Binding an exposed strand with a nanobody

How does a protein grip a surface where backbone groups seeking hydrogen bonds lie beside greasy side chains, with charges close by? That is the problem posed by our target, a DUF2325 domain-containing protein from Peptostreptococcaceae. Every structure and binding outcome here is computed, and none is measured.

The target sequence: MSIVIYGGHDRMERIYIDEAKKIGLKAKVYTYGRNDMTKSIGKSDMVLIFTDTISHKIASTISKEAKKKNIPVIVCHNSSKTSFKNTIKEFVS

The starting nanobody: ELQLVESGGGLVQAGGSLTVSCAASGRTSDIGAMAWSRQAPGKERELVAGIFNNGRTGYADTVKGRFTISRDNAKNTLYLQMNSLKPEDTAMYYCAADLKNVISPRGGYDYWGQGTQVTVSG

Predicted complex (target, then binder):
């Protein structure tokens, strides 16, 4: 099962990947906007957006693309390890 | 223009079960994700469960294993089956809908219902 993560801090990238792996998620992380950032969405099972670290404009672009491909989007307002861990547990059983 | 109306709330003894429903009307073809949130007196509203347009679900830690969210797209109706109810589950339960297929634990959904009261007596 795969997740694409947008936002967070560069220093936290390994932490997000490791926490996702603990619950069976293969994660790909984009901590900043890139021209090709939405190409991974269609191959993923879900998308997570950290709104404390990514602009509303970029978040809107990602959400619109994910909706076109019927990919679930989870919004997490805090990019800390604890907030990330608690949020992904809610959506993976 | 989208309207959400909850029903099925009531008084239930601890350990009991209850199903609440939410009927959607109006611009129902635009709905992406739907969710149940709840608010107890003096507390913040909190996400209980959510369901995306592809059927994937999520649950708050406090209700996992006890509550089941489901959606009947033909009837435009959202359900929450609540089992093993506790007094702590006492709250106003709100139906919510998001047009962009987004769920957030803190809310911010595009449309909300008026709520249905669930009271669990010990």
């Amino acid at each position: 099962m795969s997740i694409v993560i947008y936002g967070g801090h560069d220093r936290m990238e390994r932490i997000y990947i490791d926490e996702a792996k603990k619950i069976g998620l293969k994660a790909k992380v984009y901590t900043y906007g890139r021209n090709d950032m939405t190409k991974s969405i269609g191959k993923s099972d879900m998308v997570l957006i950290f709104t404390d670290t990514i602009s509303h404009k970029i978040a809107s672009t990602i959400s619109k693309e994910a909706k076109k491909k019927n990919i679930p989007v989870i919004v997490c307002h805090n990019s800390s390890k604890t907030s990330f861990k608690n949020t992904i547990k809610e959506f993976v059983s | 223009e989208l309207q959400l109306v909850e029903s099925g709330g009531g008084l239930v003894q601890a350990g009991g079960s209850l199903t609440v429903s939410c009927a959607a009307s109006g611009r129902t073809s635009d709905i992406g994700a739907m969710a149940w949130s709840r608010q107890a007196p003096g507390k913040e509203r909190e996400l209980v469960a959510g369901i995306f347009n592809n059927g994937r679900t999520g649950y708050a830690d406090t209700v996992k294993g006890r509550f089941t969210i489901s959606r009947d797209n033909a009837k435009n109706t959202l359900y929450l089956q609540m089992n093993s109810l506790k007094p702590e589950d006492t709250a106003m339960y709100y139906c919510a809908a998001d047009l962009k297929n987004v769920i957030s634990p803190r809310g911010g959904y595009d449309y909300w219902g008026q709520g249905t009261q669930v009271t669990v007596s010990g």

We number each chain sequentially, without an antibody scheme. In the starting model, the binder's CDR3 loop pairs with the backbone of the target strand at Val73 and Val75. CDR2 covers the target's Met46, Pro72 and Phe91, while CDR1 reaches its Lys67. Each trial modifies the best design so far, our working design, and is compared with it.

Trial 1. We change the binder's Ile103 to Val, and the predicted outcome is a large decline in binding. This CDR3 isoleucine makes backbone hydrogen bonds with target Val73 and Val75 and rests against Phe91. With valine, no reliable bound arrangement emerges. Valine offers the same backbone but one carbon less, so side-chain reach probably matters here.

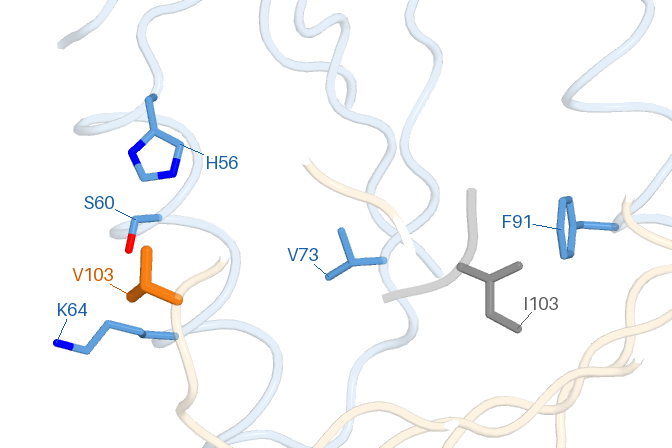
Ile103 to Val, overlaid on the earlier pose near target Val73 and Phe91, with the old side chain gray, the new one orange and target residues blue. These views use one predicted model apiece and draw its polar contacts as dashes; the text counts only contacts that most of the models share.

Trial 2. Next come Arg56 to Gly in CDR2 and Val102 to Thr in CDR3. The computed verdict is a large loss. Arg56 lies against target Met46 and Pro72, and Val102 against Val73 and Val75, but the variant cannot be placed with confidence. Removing one side chain and making the other polar could each weaken nonpolar packing, and we cannot separate the two.

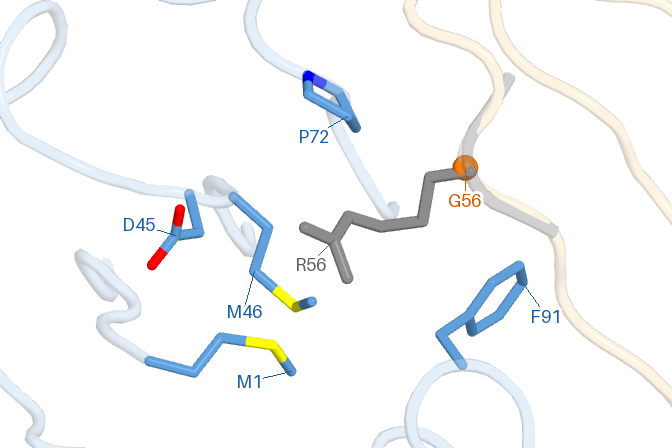
Arg56 to Gly, overlaid on the earlier pose near target Met46 and Pro72.

Trial 3. We evaluate Arg56 to Tyr with Ile103 to Val, which together hurt predicted binding badly. The original residues touch target Met46, Pro72 and Phe91, while the new contacts are uncertain. Valine at 103 is damaging alone, so we learn little about the tyrosine.

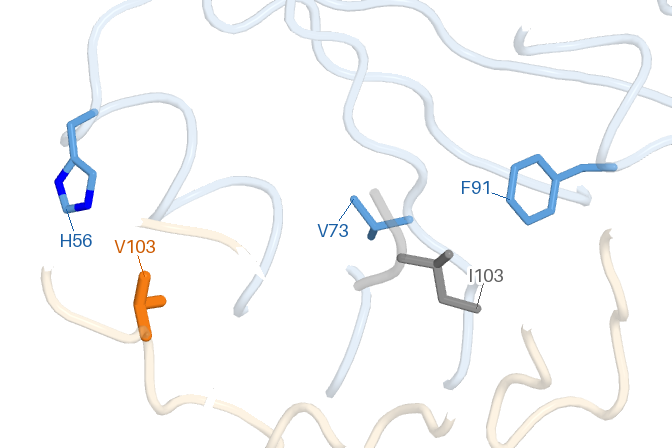
Ile103 to Val, overlaid on the earlier pose near target Val73 and Phe91.

Trial 4. According to the model, Ser104 to Asp in CDR3 increases binding. Serine touches target Val75 and hydrogen-bonds to His77. Aspartate keeps both interactions and also nestles against the histidine, plausibly because its larger carboxylate suits a ring that can donate a hydrogen bond. Asp104 enters the working design.

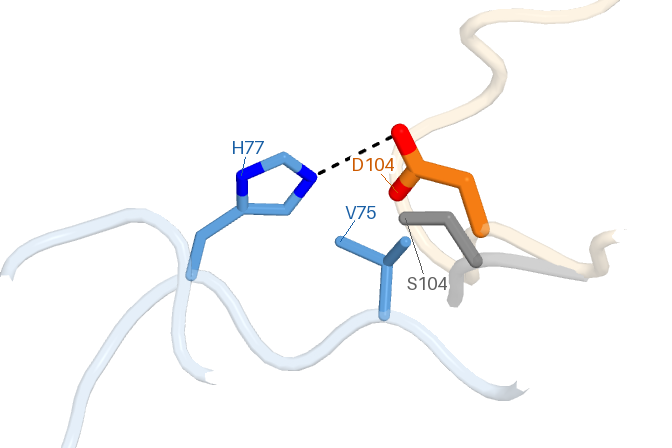
Ser104 to Asp, beside target Val75 and His77.

Trial 5. We change Asn101 to Tyr in CDR3, and the predicted outcome is a steep decline. Asparagine pairs its backbone with target Val73, whereas the tyrosine variant has no dependable placement. A bulky ring may keep the two backbones from meeting.

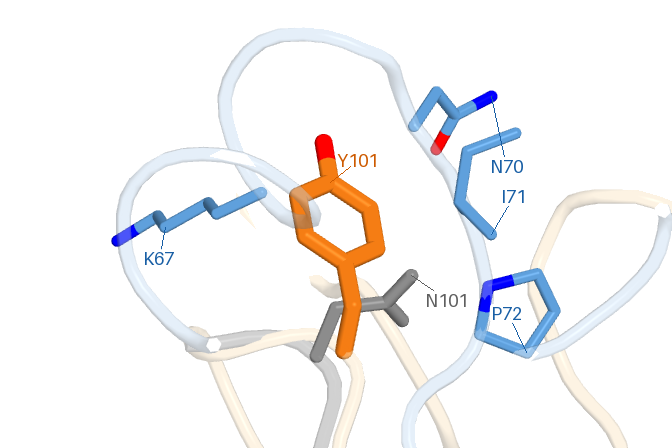
Asn101 to Tyr, near target Lys67, Asn70 and Ile71.

Trial 6. Now take Asn101 to Phe. The computed verdict is a large loss. The pairing with target Val73 again gives way to an uncertain complex. Phenylalanine lacks tyrosine's hydroxyl, so the likelier trouble is the ring itself or the missing amide.

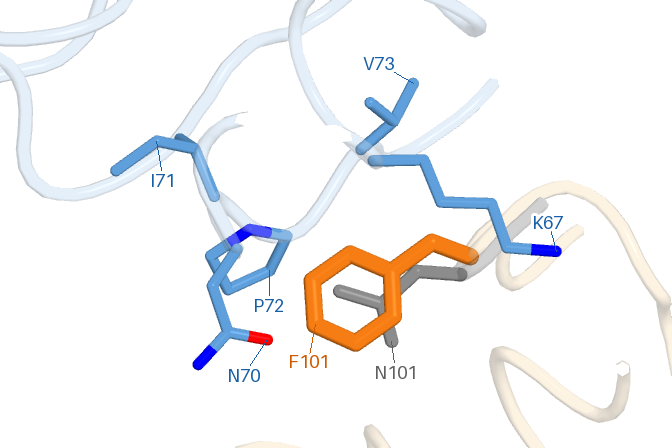
Asn101 to Phe, near target Lys67, Ile71 and Val73.

Trial 7. We evaluate Phe52 to Met in CDR2 with Leu99 to Asp in CDR3, which greatly hurt modelled binding. Phe52 covers target Pro72, Val73 and Phe91, and the backbone of Leu99 bonds to target Lys67. The variant finds no convincing fit. Either the lost ring or the added charge could be responsible.

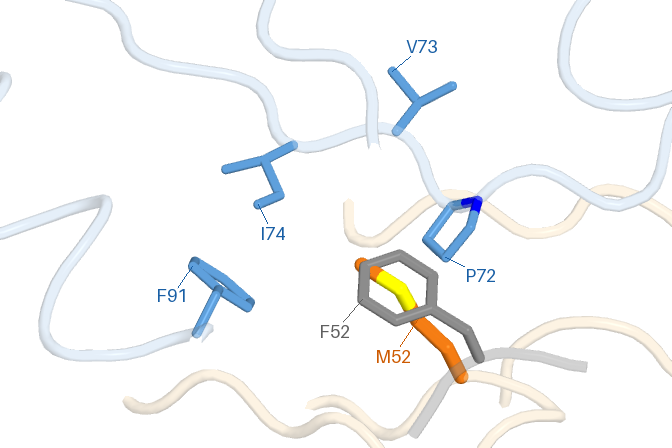
Phe52 to Met, near target Pro72, Val73 and Phe91.

Trial 8. According to the model, Asn54 to Ile in CDR2 with Asp104 to Tyr sharply decreases binding. Asn54 touches target Pro72, and Asp104 engages Val75 and His77, but neither replacement can be located reliably. Losing aspartate's hydrogen bond is one plausible cause, though the branched isoleucine may contribute.

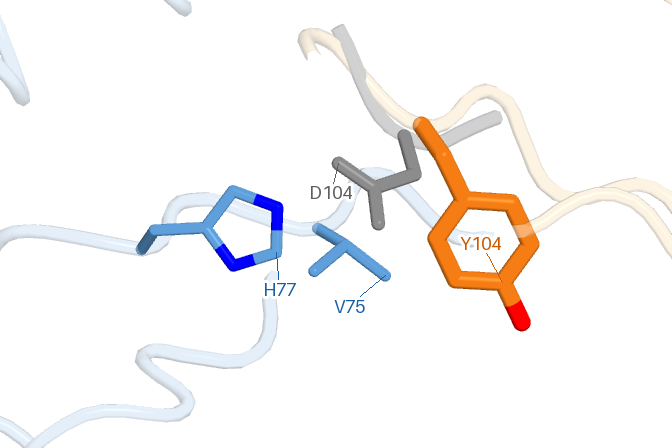
Asp104 to Tyr, near target Val75 and His77.

Trial 9. We change Phe52 to Met and Tyr59 to Phe, both in CDR2, and predicted binding declines steeply. Neither the packing around target Pro72 nor the backbone bond from position 59 to target Glu90 can now be trusted. Methionine at 52 appears in two damaging pairs, which casts suspicion on it without isolating it.

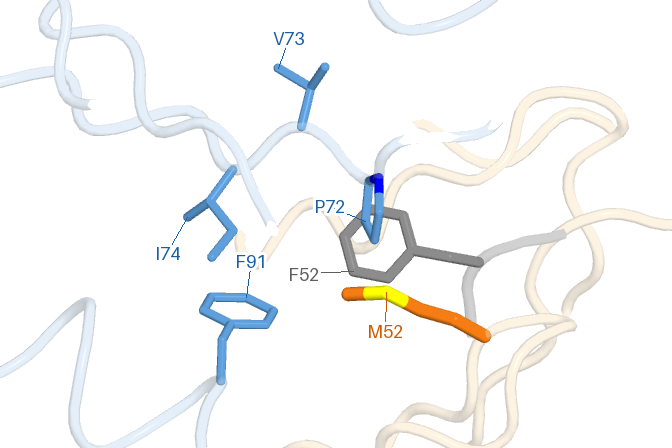
Phe52 to Met, with target Pro72, Val73, Ile74 and Phe91.

Trial 10. Consider Phe52 to Trp. The computed verdict is a gain. Tryptophan keeps contact with target Pro72 and Val73, trades Phe91 for Met46, and hydrogen-bonds to the Val73 backbone. Its indole offers both a broad nonpolar face and an NH donor, which probably suits this mixed surface. Elsewhere, the binder's framework Leu47 takes over from Ile103 against target Phe91, and the binder's Asp61 gains a backbone hydrogen bond to target Glu90, although this brings like charges close. We carry Trp52 forward.

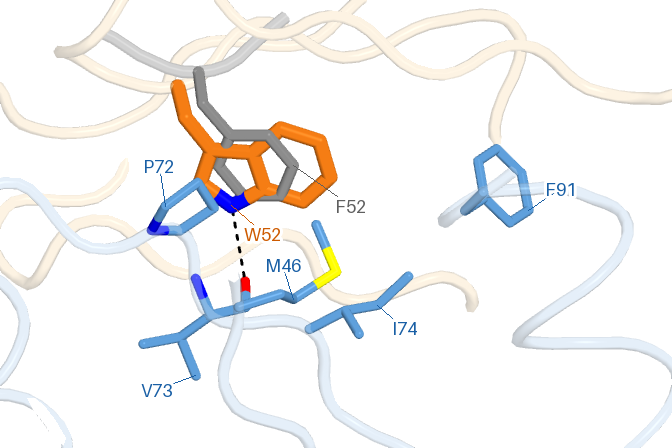
Phe52 to Trp, among target Met46, Pro72 and Val73.

Trial 11. We evaluate Asn101 to Trp, which severely hurts predicted binding. In the working design, asparagine now leans on target Lys67 and bonds to the Ile71 backbone, besides pairing with Val73. Tryptophan leaves the complex poorly defined. All three aromatics fare alike, suggesting a need for something small and polar.

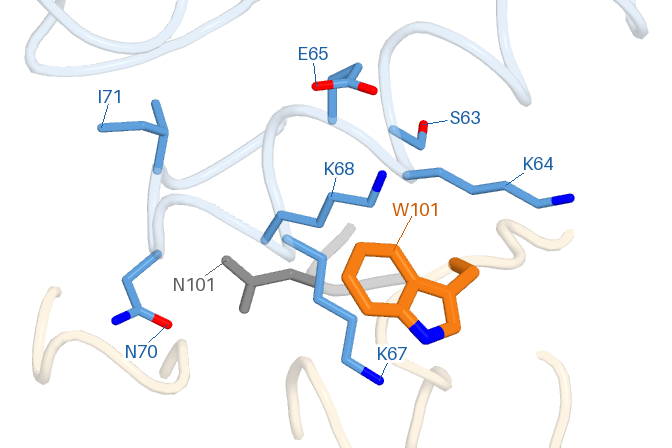
Asn101 to Trp, overlaid on the earlier pose near target Lys67 and Ile71.

Trial 12. According to the model, Ile31 to Trp in CDR1 leaves binding about the same. Isoleucine only grazes target Lys67, and tryptophan makes no lasting contact. The binder's Asp30 swaps its backbone bond to Lys67 for a salt bridge, while its Asn53 loses hold of target Asn70. These shifts may offset each other, and Ile31 stays.

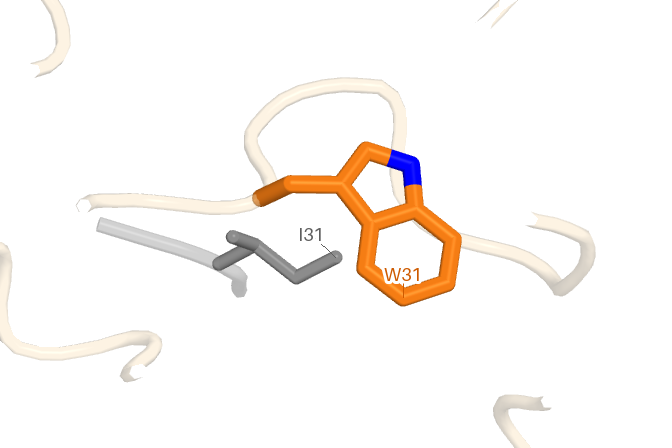
Ile31 to Trp, with no target residue close enough to draw.

Trial 13. We change Tyr59 to Arg, and the predicted outcome is essentially no change. Tyrosine by now only brushes target Glu90 and Phe91. Arginine pairs its backbone with Glu90, but the binder's framework Lys64 loses its contacts with target Lys89 and Glu90. The exchange appears even, so we keep Tyr59.

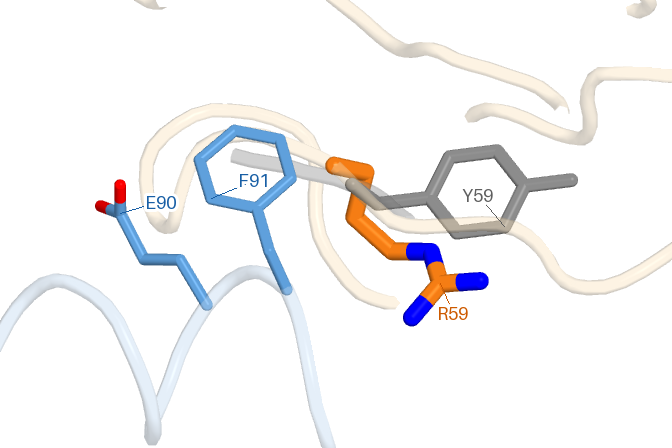
Tyr59 to Arg, beside target Glu90 and Phe91.

Trial 14. For Tyr59 to Val, the computed verdict is roughly neutral. Valine skims target Glu90 and Phe91 just as tyrosine does, suggesting that the ring contributes little. The binder's Lys64 lets go of Glu90 and its Asp104 stops packing against target His77, with no evident cost. The working design is unchanged.

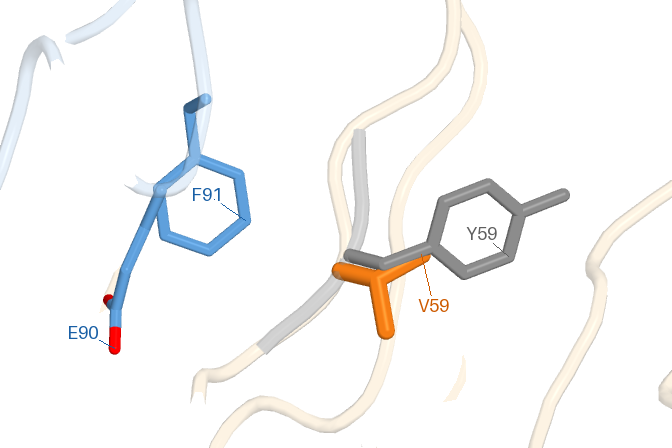
Tyr59 to Val, beside target Glu90 and Phe91.

Trial 15. We evaluate Asp98 to Ser with Arg106 to Gly, both in CDR3, which together help predicted binding. Position 98 has no persistent target contact before or after, and glycine scarcely reaches target His77, where arginine rests. The contacts do not explain the gain. Perhaps the loop settles more easily, but neither substitution can take the credit alone. Both join the working design.

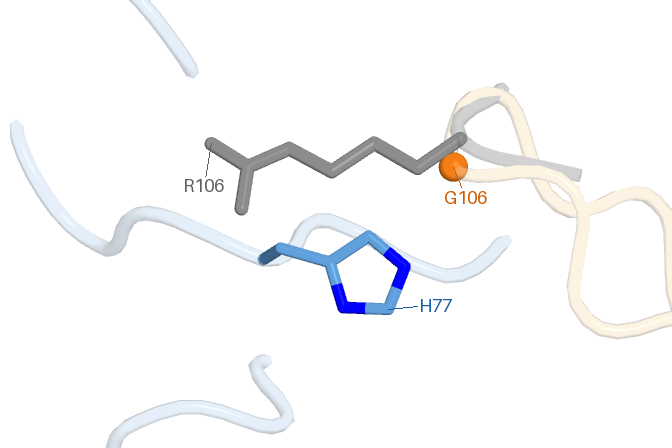
Arg106 to Gly, near target His77.

Trial 16. According to the model, Gly32 to Trp in CDR1 greatly decreases binding. Glycine just brushes target Lys67, and with tryptophan no credible complex appears. There may be no room for a large side chain, or the loop may need glycine's backbone freedom. Gly32 stays.

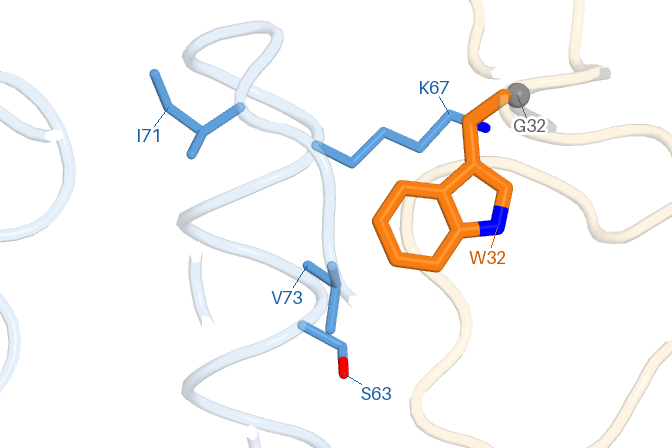
Gly32 to Trp, overlaid on the earlier pose near target Ser63 and Lys67.

The best design overall combines Phe52 to Trp, Asp98 to Ser, Ser104 to Asp and Arg106 to Gly. It is predicted to bind far better than the start, with a confidently modelled interface.

Its sequence: ELQLVESGGGLVQAGGSLTVSCAASGRTSDIGAMAWSRQAPGKERELVAGIWNNGRTGYADTVKGRFTISRDNAKNTLYLQMNSLKPEDTAMYYCAASLKNVIDPGGGYDYWGQGTQVTVSG

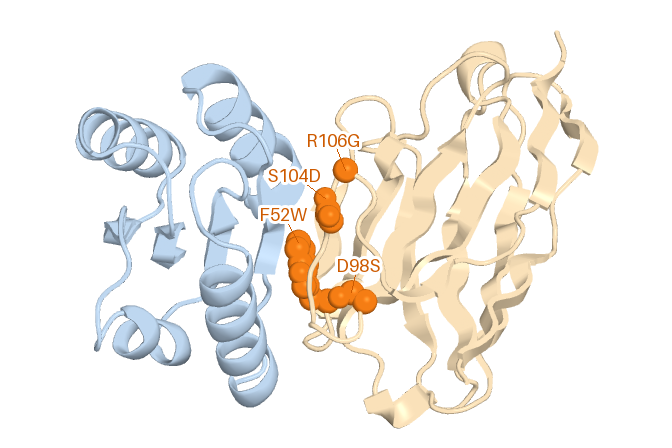
The whole final complex, with the target pale blue, the binder pale orange and the substituted side chains as orange spheres.

So what does this target want? The predictions favor a CDR3 that pairs with the target backbone at Val73 and Val75, using a compact, polar Asn101 and the full nonpolar length of Ile103. They favor aspartate at binder position 104, facing target His77, and tryptophan at 52, where one side chain both covers the patch around target Pro72 and donates a hydrogen bond to the strand. Serine at 98 and glycine at 106 are favored as a pair. Around this core, the binder's Leu47 meets target Phe91, and its Asp61 and Lys64 engage target Lys89 and Glu90.

Binder positions 31 and 59 tolerate the single substitutions tried but gain nothing. The predictions warn against aromatics at 101, tryptophan at 32 and valine at 103, and less certainly against methionine at 52. They reward added bulk where it can pack and hydrogen-bond together, while leaving the two backbones free to meet.